# Antibody substitutions against a DjlA domain protein

An acidic surface interspersed with hydrophobic side chains and exposed backbone poses a chemical problem: a binder must displace water while compensating the charged and polar groups it covers. Here that surface belongs to a co-chaperone DjlA N-terminal domain-containing protein from Planctomycetota.

Target sequence: MADFPEPADERGDSAESCSDVPDGAAVFPLIPDELGIHPLLLAVIHAVVFFDGSDVEVINDAAANEALNYFATYLQRLRGPDLMRIREDMDCLIAFGKQEGWPKEEMQFLQGFLKEFGVGQGKVQQDVL

Starting antibody Fv: VH: EVQLVQSGRGLVRPGGSLRLSCAASGFTFSEYAMSWVRQGPGMGLEWVSTIRDKGEKTYYVDSVKGRFTISRDNSKDTLFLHMTSLRAEDTAVYYCAKLGKRFNQPHYIGSWGQGTLVTVSS VL: DIVMTQSPSTLSASVGDRVTITCRASQSIGRNLAWYQQKPGKAPKLLMYKASYLETGVPSRFSGSGSGTEFTLTISSLQTDDFATYYCQKEKSHPLTFGPGTKVEIK

Predicted complex (target, then binder):
């Protein structure tokens, strides 16, 4: 009784069966595998969009802000070749979003992502060159 | 270029009613949340109300709950604020405001109308 | 409800000065903060959102920083066009409360 599958739309895959994501949830687009973008970067970006962009009725705002603070903390540990790879992958993602005609606000998010999270802003990483 | 052109009546007695309107152009009105923000004489800005892009959800500052109703007509690209039981402290310039969005969620105010002065006095 | 405060309420500075305005929230709001500029008799204008994202067309001498409960707006080299009142606003979660404003006067 309690194991009845989620309500499959017996009328086929209509709009009703494709709307299992809660209203107000923010979801980052699926990125083609062919771009070769680091899967962990994509996972983190997707999580950031979900926590930061979702309505407060879906994601409690205080909890989201706490999670985003931890994302920033760990992302700020990126250094050396790992940081260079992430910068290259972000440039690739930005170019893809431009090609796909993504909205201005989404493009500004991607273009500001590393700076917003403080990635690579430590003077030791940038100033030693 | 986003344009928010406001109209509506500016003078009313305490206890009276007034309806403000705001005609939108230069963007797809039905895709954006809208707000009203007011500024009393010599005062700072106060957020008053927000309505989601389809009208499915509304928010109000506590001081206007039960007296003000925000609404929109997406077929005519128009935002409204219906004000009733008006008080002297409601005297302000009322701004129509378009919210920006990130990932389809409203966040900040991207654009402002020219303002409508509402005076509540006997 | 989250209370937004700003300091100073008024400041005087000369053209070329570095100016810093502070906004404080009574509880953490993450980076959900916007800054607006308002000149007398005019509607406000968005300067930046999410604490640090500069709106299109806003000069690069404006910058923002902060998270949690304390935020700053910095004008690196004050220009005559920057004489205005500056408001912060908590964004995203409702109510979208404004700070009381900081008036920047040119000496």
């Amino acid at each position: 009784m309690a194991d009845f599958p989620e309500p499959a739309d017996e009328r086929g895959d209509s709009a009703e069966s494709c709307s299992d994501v809660p209203d107000g949830a923010a979801v980052f687009p699926l990125i083609p595998d062919e771009l070769g973008i680091h899967p962990l970067l994509l996972a983190v970006i997707h999580a950031v969009v979900f926590f930061d962009g979702s309505d407060v009725e879906v994601i409690n705002d205080a909890a989201a802000n706490e999670a985003l603070n931890y994302f920033a903390t760990y992302l700020q540990r990126l250094r050396g070749p790992d940081l260079m790879r992430i910068r290259e992958d972000m440039d690739c993602l930005i170019a893809f979003g431009k090609q796909e005609g993504w909205p201005k606000e989404e493009m500004q998010f991607l273009q500001g992502f590393l700076k917003e999270f403080g990635v690579g802003q430590g003077k030791v990483q940038q100033d030693v060159l | 270029e986003v344009q928010l052109v406001q109209s509506g009546r500016g003078l009313v007695r305490p206890g009276g009613s007034l309806r403000l309107s705001c005609a939108a152009s230069g963007f797809t009105f039905s895709e954006y949340a809208m707000s009203w923000v007011r500024q009393g004489p010599g005062m700072g800005l106060e957020w008053v109300s927000t309505i989601r892009d389809k009208g499915e959800k509304t928010y109000y500052v506590d001081s206007v709950k039960g007296r003000f109703t925000i609404s929109r007509d997406n077929s005519k690209d128009t935002l409204f604020l219906h004000m009733t039981s008006l008080r002297a402290e409601d005297t302000a310039v009322y701004y129509c405001a378009k919210l920006g969005k990130r990932f389809n969620q409203p966040h900040y105010i991207g654009s402002w109308g020219q303002g409508t002065l509402v005076t509540v006095s006997s | 409800d989250i209370v937004m405060t700003q300091s100073p309420s008024t400041l005087s500075a000369s053209v070329g000065d570095r100016v810093t305005i502070t906004c404080r929230a009574s509880q953490s709001i993450g980076r959900n903060l916007a800054w607006y500029q308002q000149k007398p008799g005019k509607a406000p204008k968005l300067l930046m959102y999410k604490a640090s994202y500069l709106e299109t067309g806003v000069p690069s001498r404006f910058s923002g920083s902060g998270s949690g409960t304390e935020f700053t707006l910095t004008i690196s080299s004050l220009q005559t066009d920057d004489f205005a009142t500056y408001y912060c606003q908590k964004e995203k979660s409702h109510p979208l409360t404004f700070g009381p404003g900081t008036k920047v006067e040119i000496k």

All structures and binding outcomes are computed predictions, not measurements. Numbering is sequential along each chain. H: and L: mark the antibody's heavy and light chains, and target residues carry no prefix. Each round modifies the running best and is compared with it.

## CDR-H3 and the central site

Round 1 makes H:R102F, replacing an arginine that forms a salt bridge with D52 and touches E105. The variant is predicted to bind more tightly and becomes the running best. The ring lies against D52, G53 and F109, suggesting that covering this partly nonpolar patch is worth more than the salt bridge.

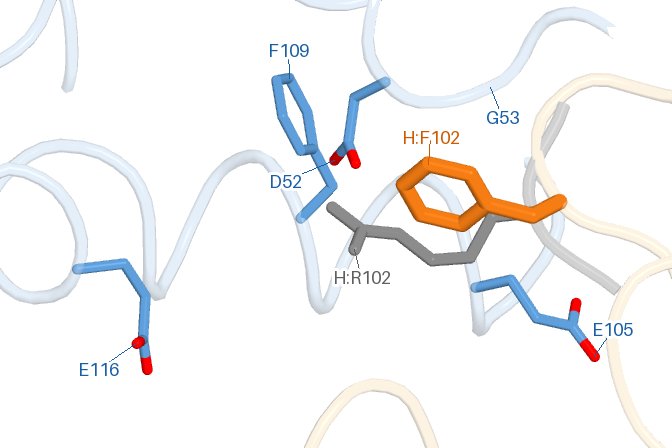
H:R102F near D52, G53 and F109, with the old side chain gray, the new one orange and target residues blue. Throughout, dashed lines are the polar contacts of just the one model drawn; a bond that most other predictions lack is treated as absent in the text.

Round 2 pairs H:Y108E/L:I29F. The tyrosine hydrogen-bonds to E105, and the isoleucine grazes N65. Predicted binding is about the same, so neither is kept. The glutamate faces the like-charged E105 and L:F29 brushes D61; new contacts from H:F102 and H:F103 may offset the repulsion.

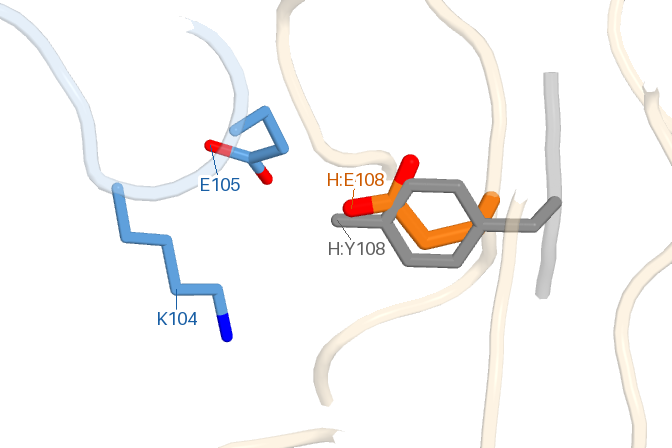
H:Y108E beside K104 and E105.

In round 3, H:F103L/L:E55Q replaces a ring contacting A26, F28, V49, E106 and F109, and a glutamate paired with K104. This design is predicted to bind more weakly. Leucine retains V49 and F109 but otherwise shifts to F4, D52 and G53, while glutamine loses the salt bridge. Either change could be responsible.

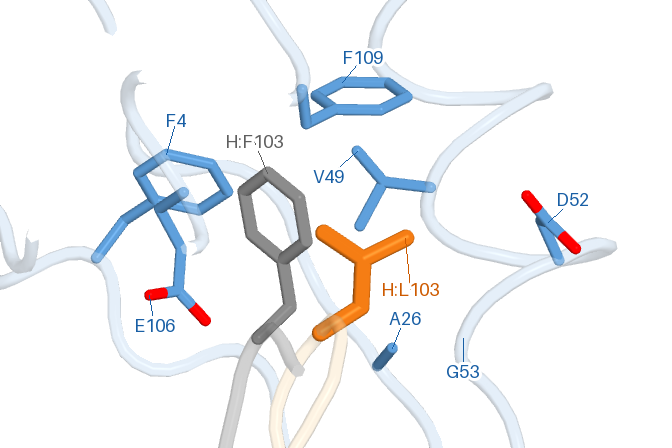
H:F103L among F4, V49, E106 and F109.

## CDR-H2, CDR-L3 and the adjoining center

Round 4 introduces H:K57H/H:F102N, where the lysine pairs with E57 and the ring covers D52, G53 and F109. Binding is predicted to be far weaker. The model cannot place the antibody reliably, so no contacts are available to explain the result.

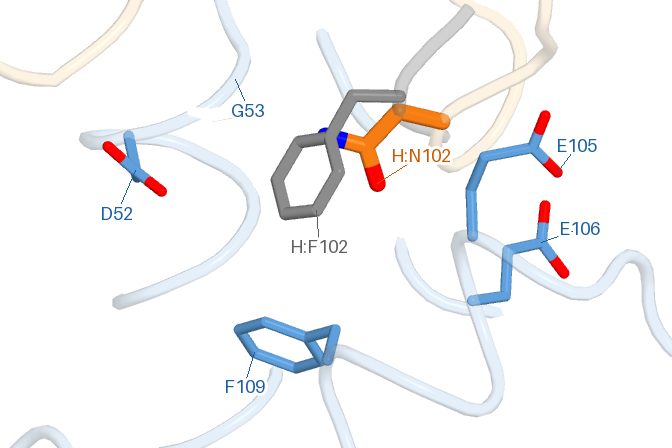
H:F102N with D52, G53 and F109.

Round 5 tests H:R52K/L:H94Y. The arginine forms a salt bridge with D55, while the histidine has no consistent partner. The pair is predicted to bind more tightly and is carried forward. Lysine preserves the bridge, L:Y94 meets V56, and a hydrogen bond from H:Y59 replaces the H:K57 bridge to E57. Added nonpolar contact may help, though neither substitution is isolated.

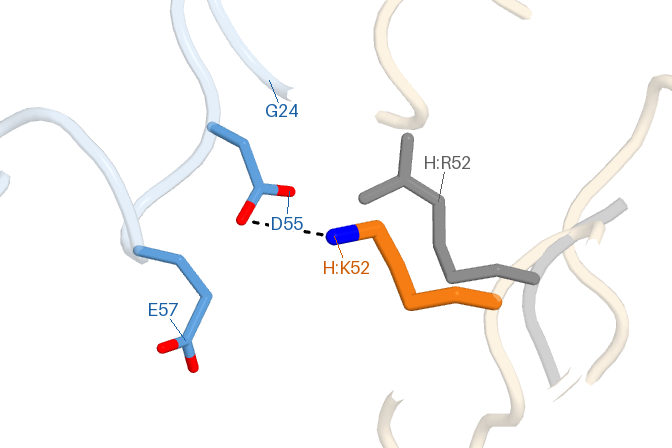
H:R52K near D55 and E57.

Round 6, H:K57L/L:S93L, changes a lysine now only skimming E57 and a serine resting against D61. The model predicts weaker binding. H:L57 stays peripheral, and L:L93 contacts D55 instead of D61. Leucines plausibly suit these acidic surroundings poorly.

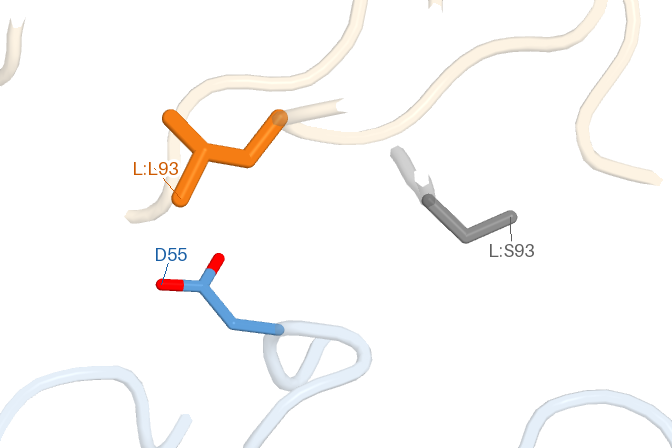
L:S93L near D55, with the old binder superimposed on the new pose.

## CDR-H3 and neighboring light-chain loops

Round 7 makes H:F102K/L:T56L, exchanging the ring over D52, G53 and F109 and a threonine at the edge of K104. The result is predicted to bind far more weakly. Lysine reaches E105 and F109 but leaves D52 and G53, and H:H107 also loses G53. Since L:L56 remains marginal, ring loss is the likelier cause.

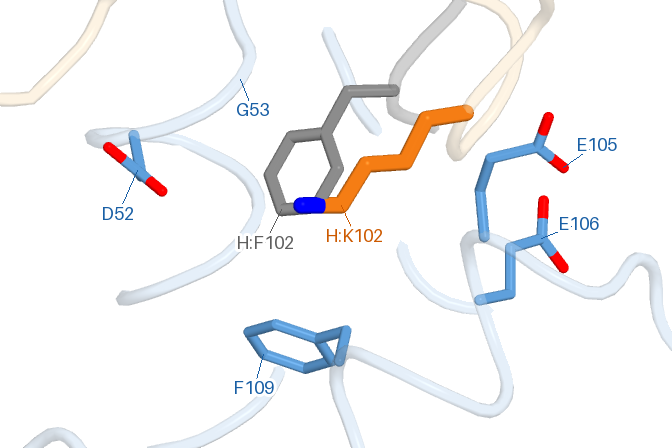
H:F102K among D52, G53, E105 and F109.

In round 8, H:P106S/L:R31Y replaces a proline grazing D55 and an arginine that pairs with D52 and touches E116 and L129. Predicted binding falls steeply. Serine finds no steady partner, while tyrosine hydrogen-bonds to the E116 backbone. Lost charge pairing may contribute, as may a looser CDR-H3, since H:Q105 leaves G24 and A25.

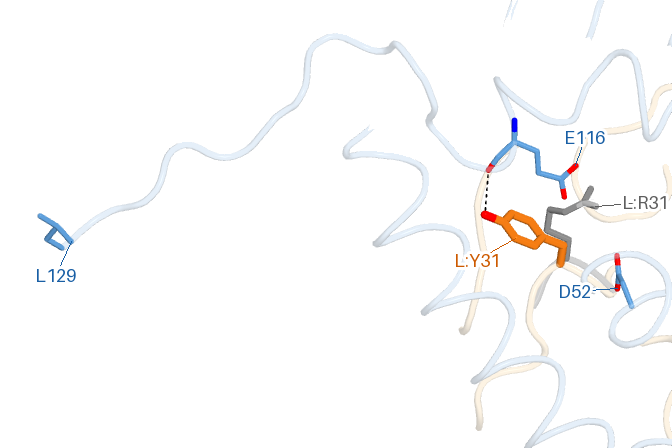
L:R31Y with D52, E116 and L129.

Round 9 combines H:N104S/H:Q105A. The asparagine has no stable contact, whereas the glutamine touches G24, A25, A26 and G53. This variant is predicted to bind more tightly and becomes the running best. Serine takes over the G24–A26 contacts, including a hydrogen bond to the A25 backbone, and alanine touches D55. Both form main-chain hydrogen bonds with G53, suggesting that smaller side chains let the backbones approach.

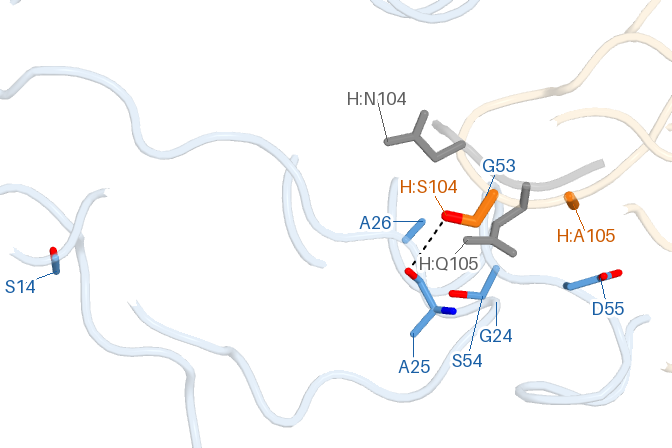
H:N104S/H:Q105A near G24, A25, A26, G53 and D55.

## CDR-L1 and CDR-L2

Round 10 makes L:G30D at a glycine that just reaches N65. The design is predicted to bind more weakly. Aspartate contacts N65 but sits close to D52, making charge repulsion a likely cause.

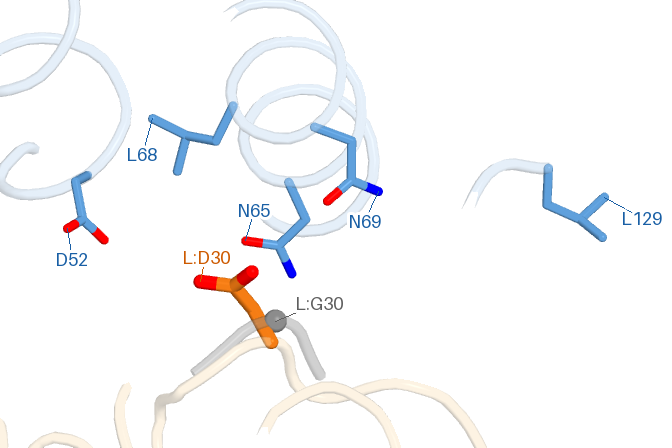
L:G30D near D52 and N65.

In round 11, L:N32F replaces a hydrogen-bond partner of D61. Far weaker binding is predicted. The ring presses against D52, the pose shifts, and H:F102 loses D52. The site probably cannot accommodate this bulk in place of a polar contact.

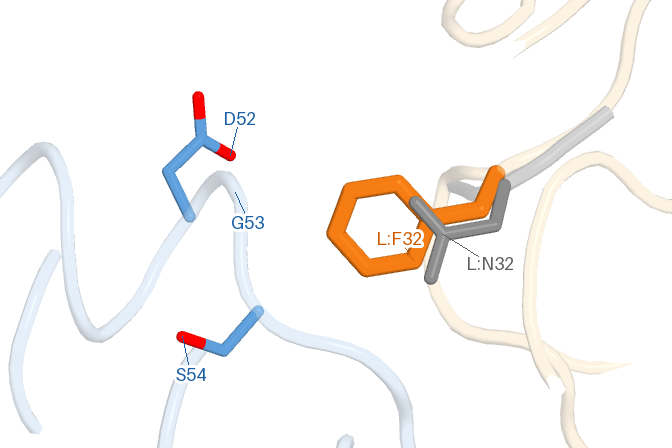
L:N32F near D52, G53 and S54, with the old binder superimposed on the new pose.

Round 12, L:Y53F, removes the hydroxyl from a ring lying against Q108 and F109. Predicted binding is essentially unchanged, and tyrosine stays. Phenylalanine makes the same contacts, so the hydroxyl appears dispensable.

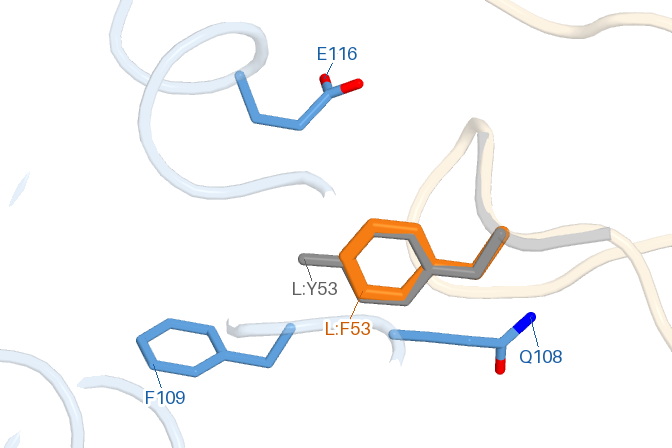
L:Y53F beside Q108 and F109.

Round 13 tests H:Y108F/L:Y53V, altering the tyrosine bonded to E105 and the one against Q108 and F109. The pair is predicted to bind far more weakly. H:F108 touches E105 without the hydrogen bond, and valine loses F109. Because H:Y108 was replaced without net cost in round 2, losing the light-chain ring is the stronger suspect.

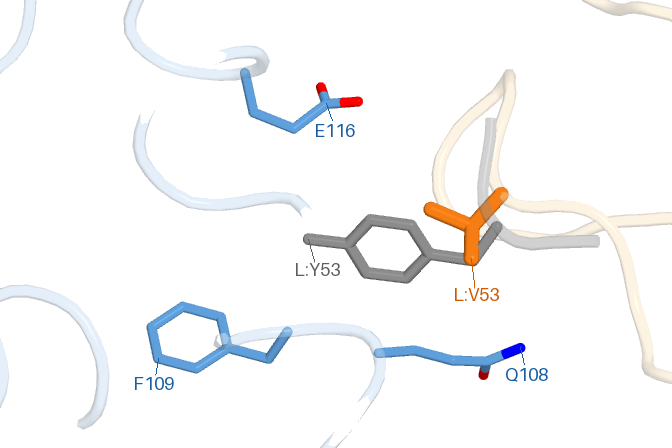
L:Y53V with Q108, F109 and E116.

## Heavy-chain contacts and CDR-L1

Round 14 makes H:K57R at a lysine only lightly touching E57. The variant is predicted to bind about as tightly and is not kept. Arginine contacts E57 more fully, apparently to little effect at this margin.

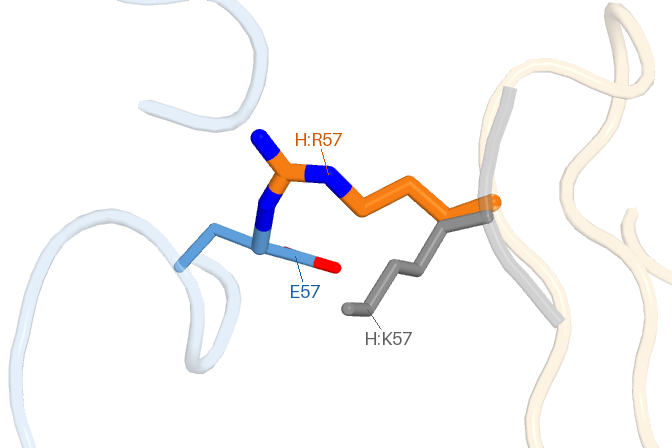
H:K57R beside E57.

In round 15, H:F102Y/L:R31S changes the ring over D52, G53 and F109 and an arginine now paired with E116. Predicted binding weakens. Tyrosine hydrogen-bonds to D52 but loses F109, while serine trades E116 for L129. Either loss could outweigh the new bond.

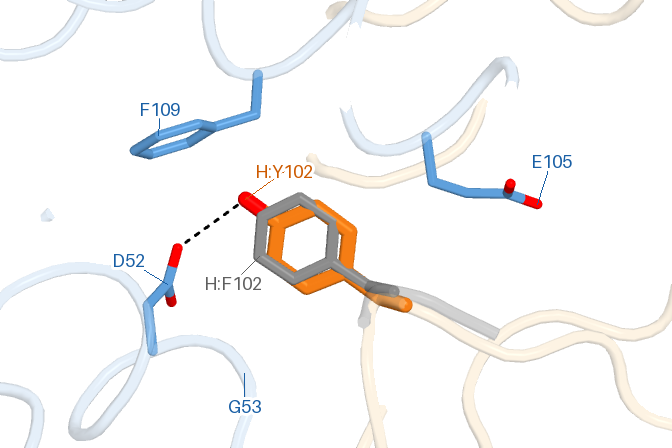
H:F102Y near D52, G53 and F109.

Round 16 introduces H:F103I/L:G30A. The ring contacts V49, G53, E106 and F109, and the glycine brushes N65. This combination is predicted to bind more weakly. Isoleucine gains F4 and A26 but leaves E106 and F109, perhaps lacking the ring's reach. Alanine meets N65, and the lost bond from L:N32 to D61 may also matter.

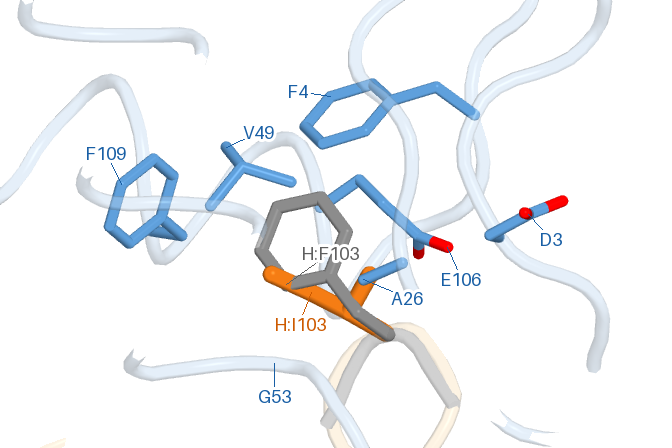
H:F103I among F4, A26, V49 and F109.

Round 17, H:Y59P/H:F103S, replaces a tyrosine hydrogen-bonded to E57 and the same central ring. The model predicts much weaker binding. Proline has no steady contact, and serine bonds to the V27 backbone while abandoning V49 and F109. Lost hydrophobic burial and backbone strain from proline are both plausible causes.

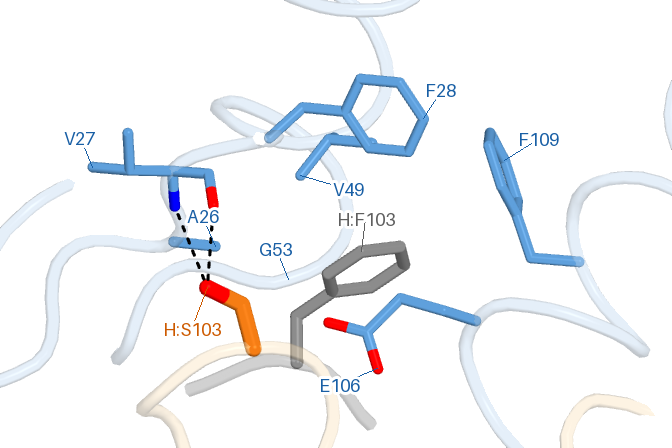
H:F103S with A26, V27, V49 and F109.

## The interface as a whole

The overall best is the round 9 design, carrying H:R52K/H:R102F/H:N104S/H:Q105A/L:H94Y. It is predicted to bind far more tightly than the start, with a confidently modelled interface.

Final sequence: VH: EVQLVQSGRGLVRPGGSLRLSCAASGFTFSEYAMSWVRQGPGMGLEWVSTIKDKGEKTYYVDSVKGRFTISRDNSKDTLFLHMTSLRAEDTAVYYCAKLGKFFSAPHYIGSWGQGTLVTVSS VL: DIVMTQSPSTLSASVGDRVTITCRASQSIGRNLAWYQQKPGKAPKLLMYKASYLETGVPSRFSGSGSGTEFTLTISSLQTDDFATYYCQKEKSYPLTFGPGTKVEIK

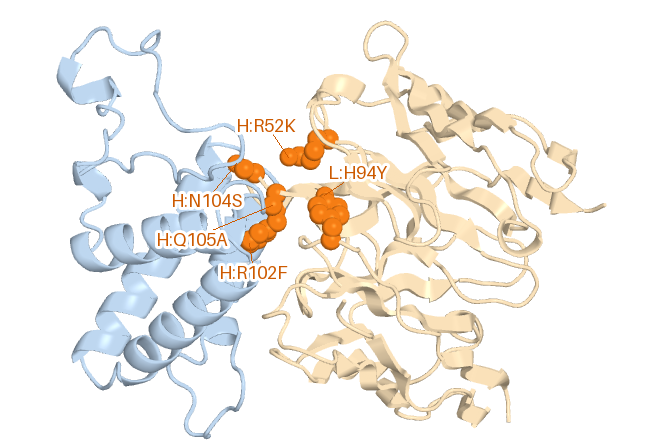
The final complex, with the target pale blue, the binder pale orange and side chains that differ from the start as orange spheres.

The predictions favor an aromatic center around F109: phenylalanine at H:102 and H:103, and tyrosine or phenylalanine at L:53. Support for H:103 comes only from paired substitutions. Alongside, they favor small residues at H:104 and H:105 that permit backbone bonding to G53, and H:K52 together with L:Y94 at D55 and V56.

Around this center, the favored design meets acids with positive or polar partners: L:R31 at E116, L:K50 at D52, L:K92 and L:N32 at D61, and H:Y59 at E57. The predictions argue against an acid at L:30, a bulky ring at L:32, and trading the central rings for aliphatic, polar or even positive side chains, despite the target's negative charge.